# Mutating an antibody against a bacterial DUF86 protein

The target is a bacterial DUF86 domain-containing protein: MMPVDKERLILLIGKIDESLNILKKIMEDGESLLKDPVRMGSVKYYLIVAIEACIDICNHIVAKEHLGTPDSYSGCFDILQKFSIIDEHLAAKMTSMAKFRNLLVHLYWKVDDYRVYEILQKNLQDFKEFIKQVSSKYLINDH

The starting antibody Fv is: VH: QVQLQESGPGLVKPSETLSLTCSISGVSIEDYELSWIRQSPGKGLEWIGYILFSGATDYNPSLKSRLTISVDTSKNQFSLKITSVTAADTAVYYCASSPLGSSSAFAYWGQGTPVTVSS VL: EIVLTQSPATLSVSPGGRASLSCRASQSVSVFLSWYQQKPGQAPRLVIYGASRRATDISPRFSGSRSGTDFNLTISRMQSGDFAVYFCQQTRSDHYTFGQGTKLEIK

Computed backbone of the complex, before any changes:
């Protein structure tokens, strides 16, 4: 009768947290990262993992709670917002991050490493906020 | 090639709403961060705000209470509204864009459209 | 708010000469500083982003540098099309701000 699998959520949140911890350590290199293709490759990989895990969480909730059918790869975040599982600002941030992941994976020649560095420096907190809002709905209570 | 073009009334009365549209040709608006910037002799270049295809916005705090930026992906357009305008809103208004895979710097600009707030 | 202060306000340089324009940020902006060129009656044109990276189709005569919160734009072998107003811009914060401009004029 529980529609959302809490163990799966905890597993996926764990993948996000692990990726963020590694990304934070790499950030200590500062702008020298832009001249290091090995570390830049690691940043891209862990960003992809973190974004995929957010999308997997999103799709899992939408499917298990029967909230609708996403109209695109990132459309599940709009559905979560529609049902007040995440707020409007966060939904927009996560949708944009999913679009960026598609660039990294499918259109890599359009991605400047400088842009990856911008996201690393400015946007990692969005993942933490996603974990926070999802956890408050599904994991903090005694249900 | 990427081309941006501002459109809208060049004259707006005080206390009314300034409304501009930016049309983008040559590419899909979904692939860009989309901004409005204005330029006046008194304030120079002033960033107004940006919008993403998702509807995510961020606004200049000094203007935020009077601003709406909207996007219409089906028309490949985005728009600006500033309510309750005064003479301080007189400026040349630019739309600008940055490819999502590149820096957030403004790689493409419209030609600019002058807007005067006057009776 | 991050304030960008440009100096000098006006710089006079002979054709063929070298110009150096300064932009100082009121706090750290990391490398998230860009330079734009604006000619009369035209929109700004991106010249440098990321403190030192040239935008598409920008001559190698243009270079940018950073030392802490101090940024410089250097233009070598000045050509007639280089005389314009130059603005710096930071995108470190979500509230993007511009410097007040440096007018680069023919000596």
């Amino acid at each position: 009768m529980m529609p959302v699998d809490k163990e799966r959520l905890i597993l996926l949140i764990g993948k996000i947290d692990e990726s963020l911890n590694i990304l934070k350590k790499i950030m200590e290199d500062g702008e020298s990262l832009l001249k290091d293709p090995v570390r830049m490759g690691s940043v891209k990989y862990y960003l992809i993992v973190a974004i995929e895990a957010c999308i997997d969480i999103c799709n899992h909730i939408v499917a298990k709670e029967h909230l609708g059918t996403p109209d695109s790869y990132s459309g599940c975040f709009d559905i979560l917002q529609k049902f007040s599982i995440i707020d409007e600002h966060l939904a927009a941030k996560m949708t944009s991050m999913a679009k960026f992941r598609n660039l990294l994976v499918h259109l890599y020649w359009k991605v400047d490493d400088y842009r990856v560095y911008e996201i690393l420096q400015k946007n990692l907190q969005d993942f933490k906020e996603f974990i926070k809002q999802v956890s408050s709905k599904y994991l903090i209570n005694d249900h | 090639q990427v081309q941006l073009q501002e459109s809208g009334p060049g004259l707006v009365k005080p206390s009314e709403t300034l409304s501009l549209t930016c049309s983008i040709s040559g590419v899909s608006i979904e692939d860009y961060e989309l901004s409005w910037i204005r330029q006046s002799p008194g304030k120079g270049l002033e960033w107004i705000g940006y919008i993403l295809f998702s509807g995510a916005t961020d606004y200049n705090p000094s203007l935020k209470s009077r601003l709406t930026i909207s996007v219409d992906t089906s028309k490949n357009q985005f728009s600006l509204k500033i309510t309750s305008v005064t003479a301080a809103d007189t400026a040349v208004y630019y739309c600008a864009s940055s490819p999502l895979g590149s820096s957030s710097a403004f790689a493409y600009w419209g030609q600019g459209t002058p807007v005067t707030v006057s009776s | 708010e991050i304030v960008l202060t440009q100096s000098p306000a006006t710089l006079s340089v002979s054709p063929g000469g070298r110009a150096s324009l300064s932009c100082r940020a009121s706090q750290s902006v990391s490398v998230f500083l860009s330079w734009y060129q604006q000619k009369p009656g035209q929109a700004p044109r991106l010249v440098i982003y990321g403190a030192s990276r040239r935008a598409t189709d920008i001559s190698p005569r243009f270079s940018g540098s950073r030392s802490g919160t101090d940024f410089n734009l250097t233009i070598s072998r000045m050509q007639s099309g280089d005389f314009a107003v130059y603005f710096c811009q930071q995108t470190r914060s979500d509230h993007y701000t511009f410097g007040q401009g440096t007018k680069l004029e023919i000596k």

The site is mostly helical. The heavy chain (HC) covers Ala92 to Lys99 and reaches loop residue Asp112, while the light chain (LC) meets Glu31 and the stretch from Tyr114 to Lys122. Antibody residues are labelled HC or LC and numbered sequentially along each chain; unlabelled residues are the target's.

All structures and effects come from computer predictions of the interface, not from measurements. Each design is compared with the parent sequence, the best one so far.

## HC Asp31Arg

HC Asp31, in CDR-H1, forms a salt bridge with Lys99. Swapping it for arginine is predicted to be very harmful. The new side chain only grazes Leu103 and Leu107, and the likely cost is trading an attractive charge pair for a positive charge near lysine.

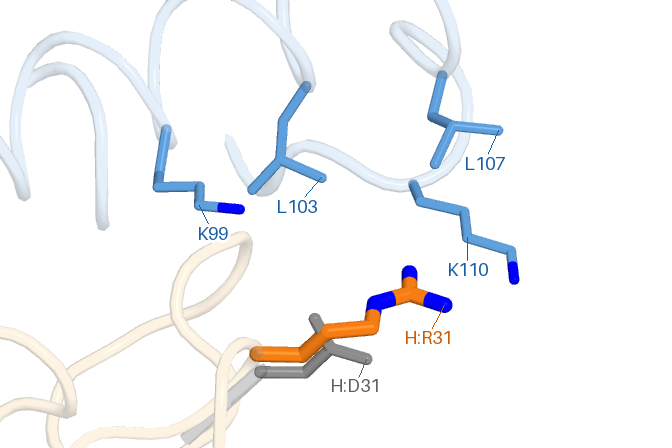
HC Asp31Arg near Lys99, Leu103 and Leu107, with the old side chain gray, the new one orange and target residues blue. In every panel, a dashed line is a polar contact in that particular model; only those that persist from model to model count as bonds in the text.

## HC Ser103Arg

HC Ser103, in CDR-H3, rests against Tyr114. Arginine here is predicted to be severely harmful. The complex cannot be placed reliably, so any reason is a guess: the long, positive side chain may not fit beside Tyr114 and Arg115.

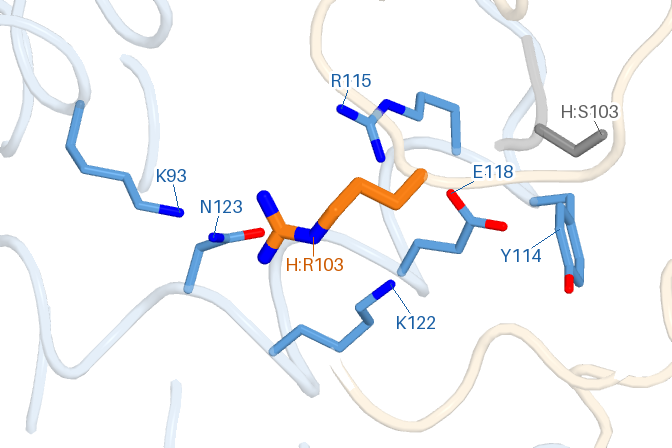
HC Ser103Arg, overlaid on the parent's pose, with Tyr114, Arg115 and Glu118.

## LC Val31Glu

LC Val31, in CDR-L1, packs against Glu31 and Tyr117. The prediction for glutamate is strongly harmful, and no dependable binding pose emerges. Pressing one carboxylate against another while giving up a nonpolar contact is a plausible cause.

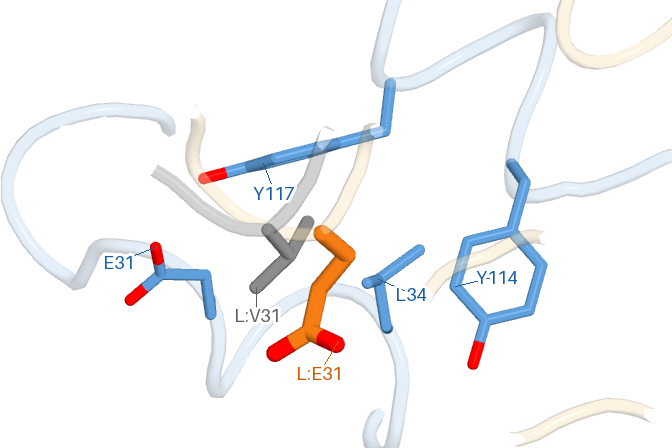
LC Val31Glu with Glu31, Leu34 and Tyr117.

## HC Gly101Tyr

HC Gly101, in CDR-H3, makes a backbone-to-backbone hydrogen bond with Asp112. Adding a tyrosine side chain is predicted to be helpful. The bond survives, and the ring lies against Lys110 and Val111, probably burying surface that glycine leaves open. This design becomes the parent sequence.

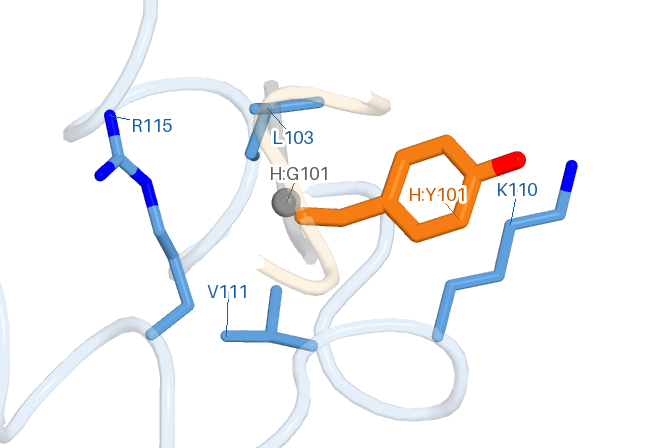
HC Gly101Tyr with Lys110 and Val111.

## HC Leu52Glu

HC Leu52, in CDR-H2, only brushes Ser96. Glutamate is predicted to be helpful and is carried forward. It hydrogen-bonds to Ser96, which suggests that this hydroxyl is better served by a polar partner than by a hydrocarbon.

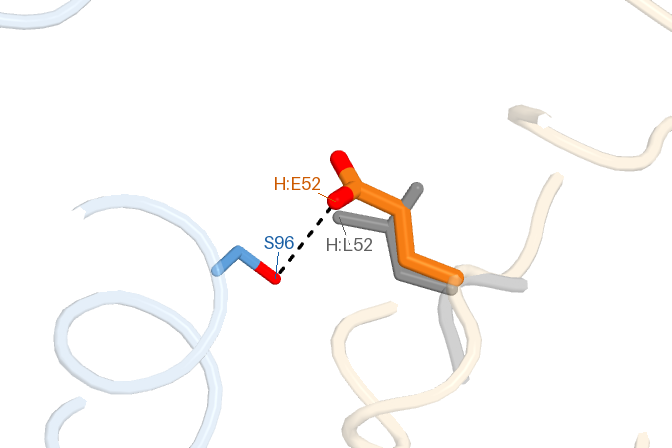
HC Leu52Glu beside Ser96.

## HC Ala56Leu

HC Ala56, also in CDR-H2, sits against Ala92. Leucine is predicted to be harmless but brings no gain, so alanine stays. The larger side chain touches both Ala92 and Lys93; there seems to be room here, but little reward for filling it.

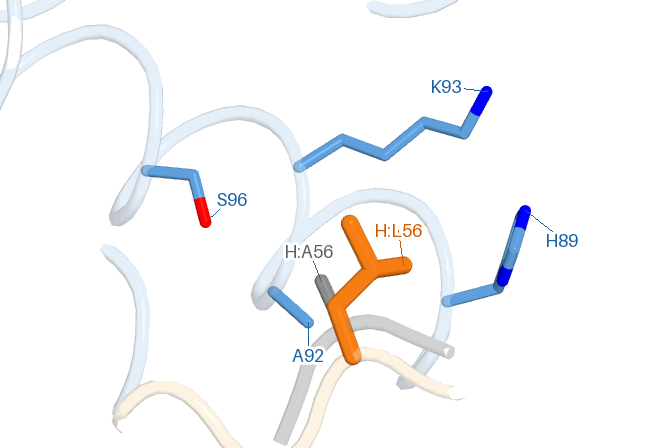
HC Ala56Leu with Ala92 and Lys93.

## HC Asp31Tyr and Tyr101Arg, LC Arg53Met and Tyr96Glu

In the parent, HC Asp31 pairs with Lys99 and HC Tyr101 covers Lys110 and Val111. LC Arg53, in CDR-L2, pairs with Asp112 and leans on Tyr114, while LC Tyr96, in CDR-L3, skims Lys122. Together, the mutations are predicted to be harmful.

HC Tyr31 packs against Leu103, and HC Arg101 keeps the old contacts and adds a hydrogen bond to the Lys110 backbone. Neither new LC residue holds a steady contact. The lost salt bridges may be responsible, although HC Glu30 takes over Lys99 and HC Glu33 pairs with Arg115.

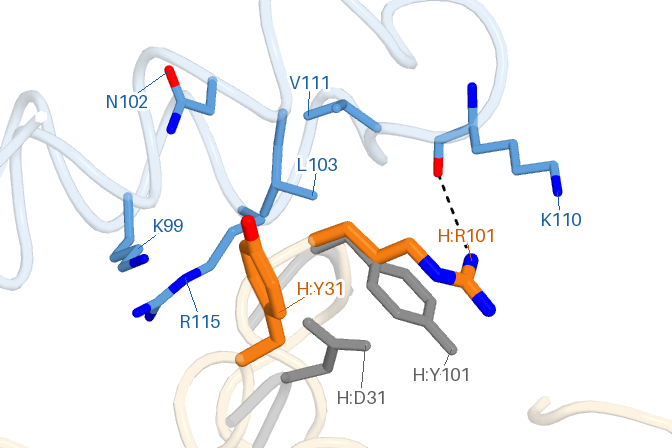
HC Tyr101Arg and Asp31Tyr with Lys99, Leu103, Lys110 and Val111.

## HC Ser102Asn and Ser104Pro, LC Thr91Ser and Arg92Met

In CDR-H3, HC Ser102 lies loosely by Asp112, Tyr114 and Arg115, and HC Ser104 hydrogen-bonds to Glu118 through both backbone and side chain. In CDR-L3, the LC Thr91 backbone bonds to Lys122, and LC Arg92 grazes Gln121 and Lys122. This combination is predicted to be harmful.

HC Asn102 gains a backbone bond to Arg115, LC Ser91 keeps its bond, and LC Met92 packs against Gln121 and Lys122. But HC Pro104, with no amide hydrogen or hydroxyl, merely touches Glu118, and Tyr114 loses packing from both chains. Proline is a reasonable suspect, though it is not tested alone.

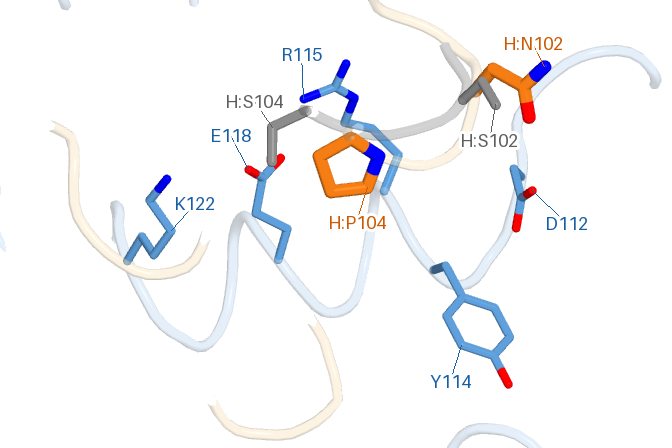
HC Ser104Pro and Ser102Asn with Tyr114, Arg115 and Glu118.

## HC Gly55Leu, Tyr101Arg and Ser102Asn, LC Thr91Ile

HC Gly55, in CDR-H2, has marginal contact with Ala92, as HC Ser102 does around Asp112. HC Tyr101 covers Lys110 and Val111, and LC Thr91 bonds to Lys122. The predicted effect of changing them all is harmful.

HC Leu55 reaches Thr95 and LC Ile91 adds packing on Glu118, while HC Arg101 no longer packs against Lys110 and HC Asn102 stays loose. Elsewhere, HC Asp31 loses Lys99, HC Phe53 leaves Thr95, and HC Ser54 loses its bond to the Ala92 backbone. A shifted CDR-H2 could be the cause.

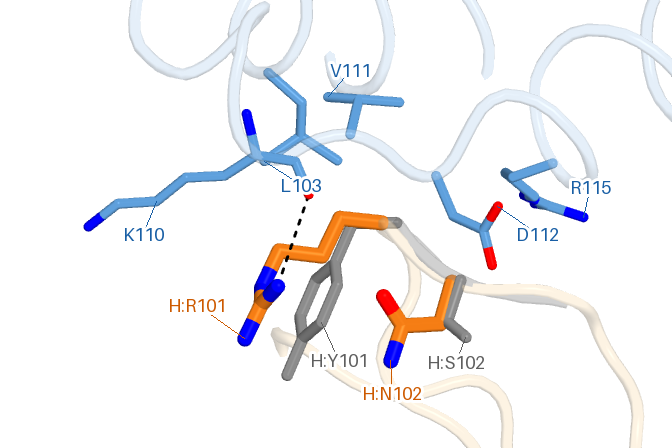
HC Tyr101Arg and Ser102Asn with Lys110, Val111 and Asp112.

## LC Gly50Leu

LC Gly50, in CDR-L2, just reaches Tyr114. Leucine is predicted to be highly harmful, leaving the antibody without a credible pose. There may be no space for so large a side chain beside the ring.

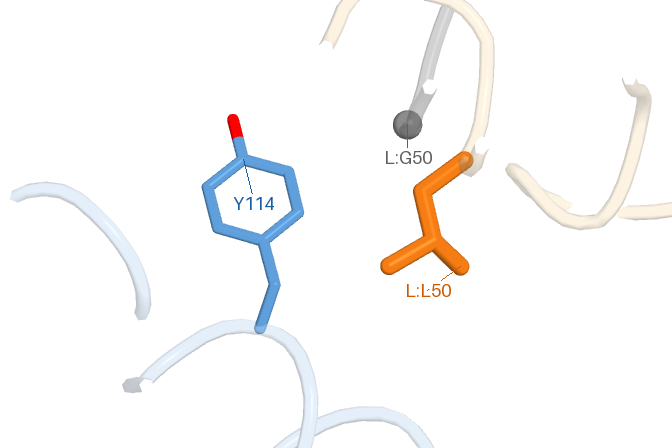
LC Gly50Leu beside Tyr114.

## HC Asp31Gln

This design puts a neutral amide in place of HC Asp31, the partner of Lys99. It is predicted to be very harmful. Glutamine finds no lasting contact, and the losses spread: HC Ser54 releases Ser96, and HC Tyr101 releases Val111 and Asp112. Since removing the charge suffices without reversing it, the salt bridge probably anchors this side of the interface.

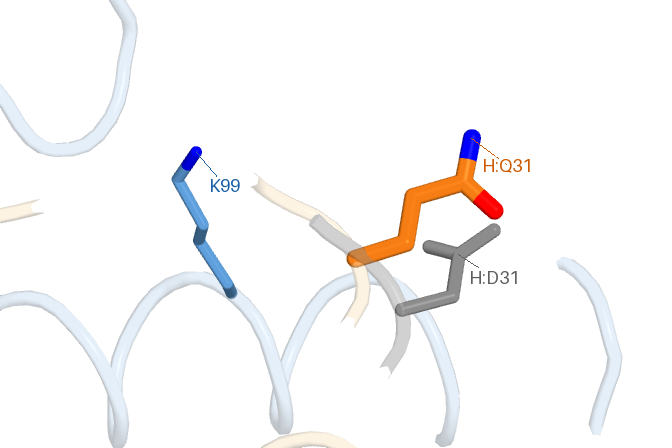
HC Asp31Gln beside Lys99.

## HC Phe53Leu, Asp58Asn, Tyr101Leu and Ser102Trp

In CDR-H2, HC Phe53 lies across Thr95, Ser96 and Lys99, and HC Asp58 pairs with Lys93. HC Tyr101 covers Lys110 and Val111, and HC Ser102 makes only light contact. As a group, the mutations are predicted to be harmful.

HC Leu101 keeps the old contacts and adds Leu103, and HC Trp102 bonds to Asp112. However, HC Leu53 scarcely reaches Lys99 and HC Asn58 loses its partner. The CDR-H2 losses likely outweigh the CDR-H3 gains.

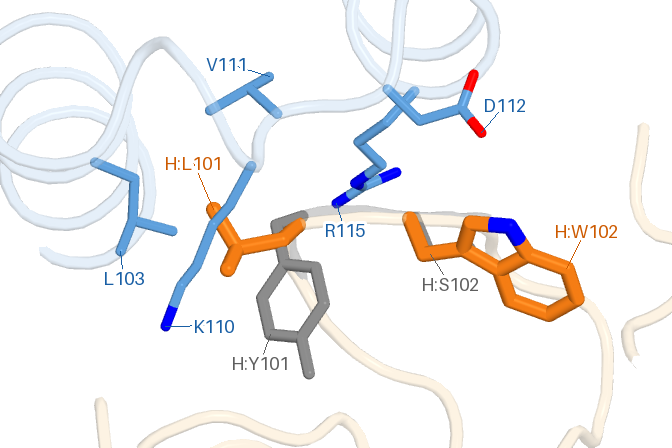
HC Tyr101Leu and Ser102Trp with Leu103, Lys110, Val111 and Asp112.

## LC Ser30Asp

LC Ser30, in CDR-L1, makes glancing contact with Tyr117. Aspartate is predicted to be helpful and joins the parent sequence. It packs against Tyr117 and hydrogen-bonds to it, while LC Phe32 gains contact with Lys122. These gains apparently outweigh having the like charge of Glu31 nearby.

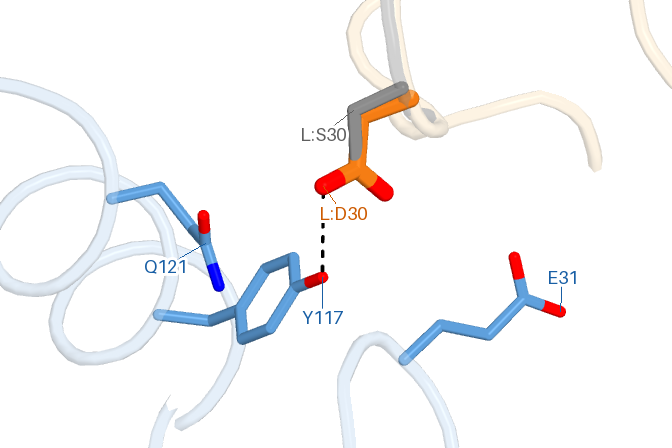
LC Ser30Asp with Glu31, Tyr117 and Gln121.

## HC Thr57Ser and Ser104Thr, LC Val31Ile and Phe32Ile

HC Thr57, in CDR-H2, brushes His89, and HC Ser104 bonds to Glu118. LC Val31 meets Glu31 and Tyr117, while LC Phe32 spans Tyr114, Tyr117, Glu118, Gln121 and Lys122. The set is predicted to be helpful, and all of it is kept.

HC Ser57 stays peripheral, and HC Thr104 retains the Glu118 bonds while adding packing. LC Ile32 gives up the tyrosines, but LC Ile31 now reaches both. LC Arg92 bonds to the Gln121 backbone, and LC Asp30 no longer crowds Glu31. A snugger fit seems likely, though no mutation can be credited alone.

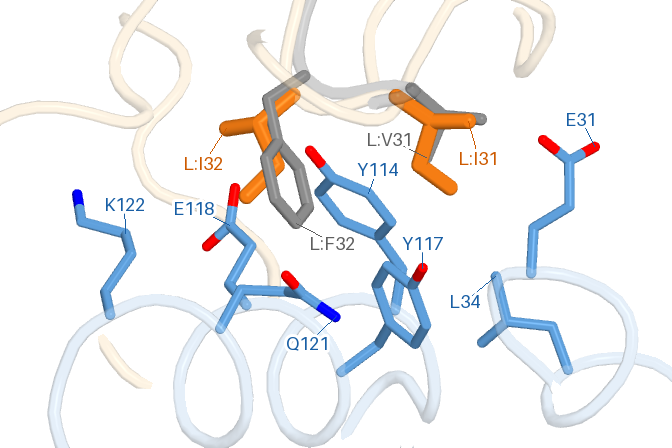
LC Phe32Ile and Val31Ile with Glu31, Tyr114, Tyr117, Glu118 and Gln121.

## HC Glu30Thr and Gly55Arg, LC Gly50Ala and Tyr96Arg

HC Glu30, HC Gly55 and LC Gly50 lightly touch Lys99, Ala92 and Tyr114, respectively, and LC Tyr96 now hydrogen-bonds to Lys122. Replacing them is predicted to be harmful.

HC Arg55 gains a salt bridge with Asp78 and LC Ala50 packs against Tyr114, but HC Thr30 loses contact and LC Arg96 sets a positive charge by Lys122. As in the HC Gly55Leu design, HC Asp31 loses Lys99, HC Phe53 leaves Thr95, and HC Ser54 loses its Ala92 bond. The repetition suggests, without proving, that a large side chain at HC 55 displaces its neighbors.

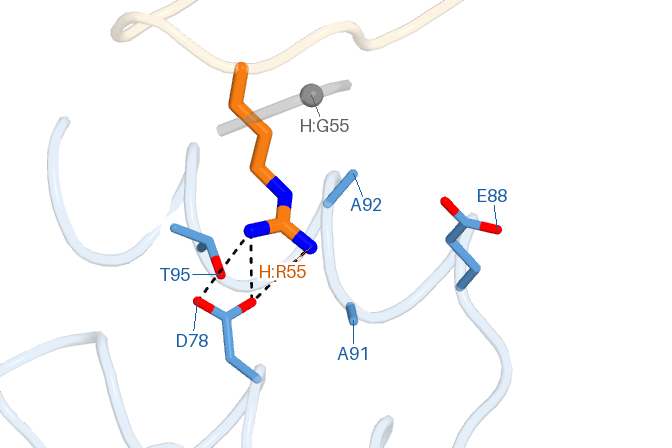
HC Gly55Arg with Asp78, Ala92 and Thr95.

## The final design

The best design carries HC Leu52Glu, Thr57Ser, Gly101Tyr and Ser104Thr, plus LC Ser30Asp, Val31Ile and Phe32Ile. Its interface is modelled confidently and is predicted to be far better than the starting one.

Its sequence is: VH: QVQLQESGPGLVKPSETLSLTCSISGVSIEDYELSWIRQSPGKGLEWIGYIEFSGASDYNPSLKSRLTISVDTSKNQFSLKITSVTAADTAVYYCASSPLYSSTAFAYWGQGTPVTVSS VL: EIVLTQSPATLSVSPGGRASLSCRASQSVDIILSWYQQKPGQAPRLVIYGASRRATDISPRFSGSRSGTDFNLTISRMQSGDFAVYFCQQTRSDHYTFGQGTKLEIK

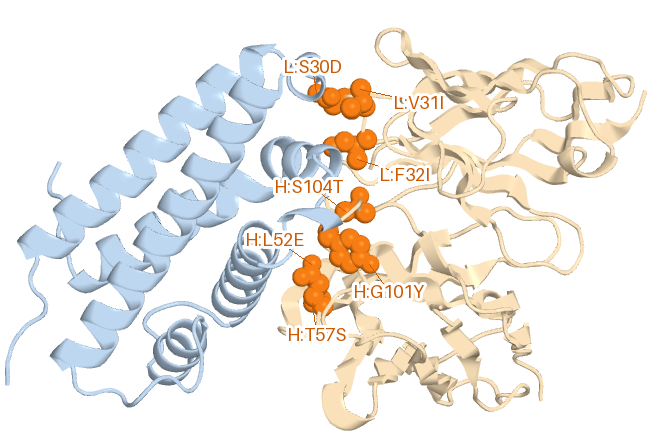
The final complex, with the target pale blue, the antibody pale orange and mutated side chains as orange spheres.

## What this target wants

The predictions favor aspartate at HC 31 for Lys99, glutamate at HC 52 for Ser96, and tyrosine at HC 101 to cover Lys110 and Val111 while its backbone holds Asp112. Around Tyr117, they favor a hydrogen-bonding aspartate at LC 30 and a branched nonpolar side chain at LC 31.

Evidence from combined mutations also supports an aromatic ring at HC 53, an acid at HC 58 for Lys93, serine or threonine at HC 104 for Glu118, and isoleucine at LC 32.

The predictions argue against removing the HC 31 charge, putting glutamate at LC 31, or placing bulky residues beside Tyr114 at HC 103 or LC 50. More tentatively, they discourage enlarging HC Gly55, proline at HC 104, and a positive charge at LC 96 facing Lys122.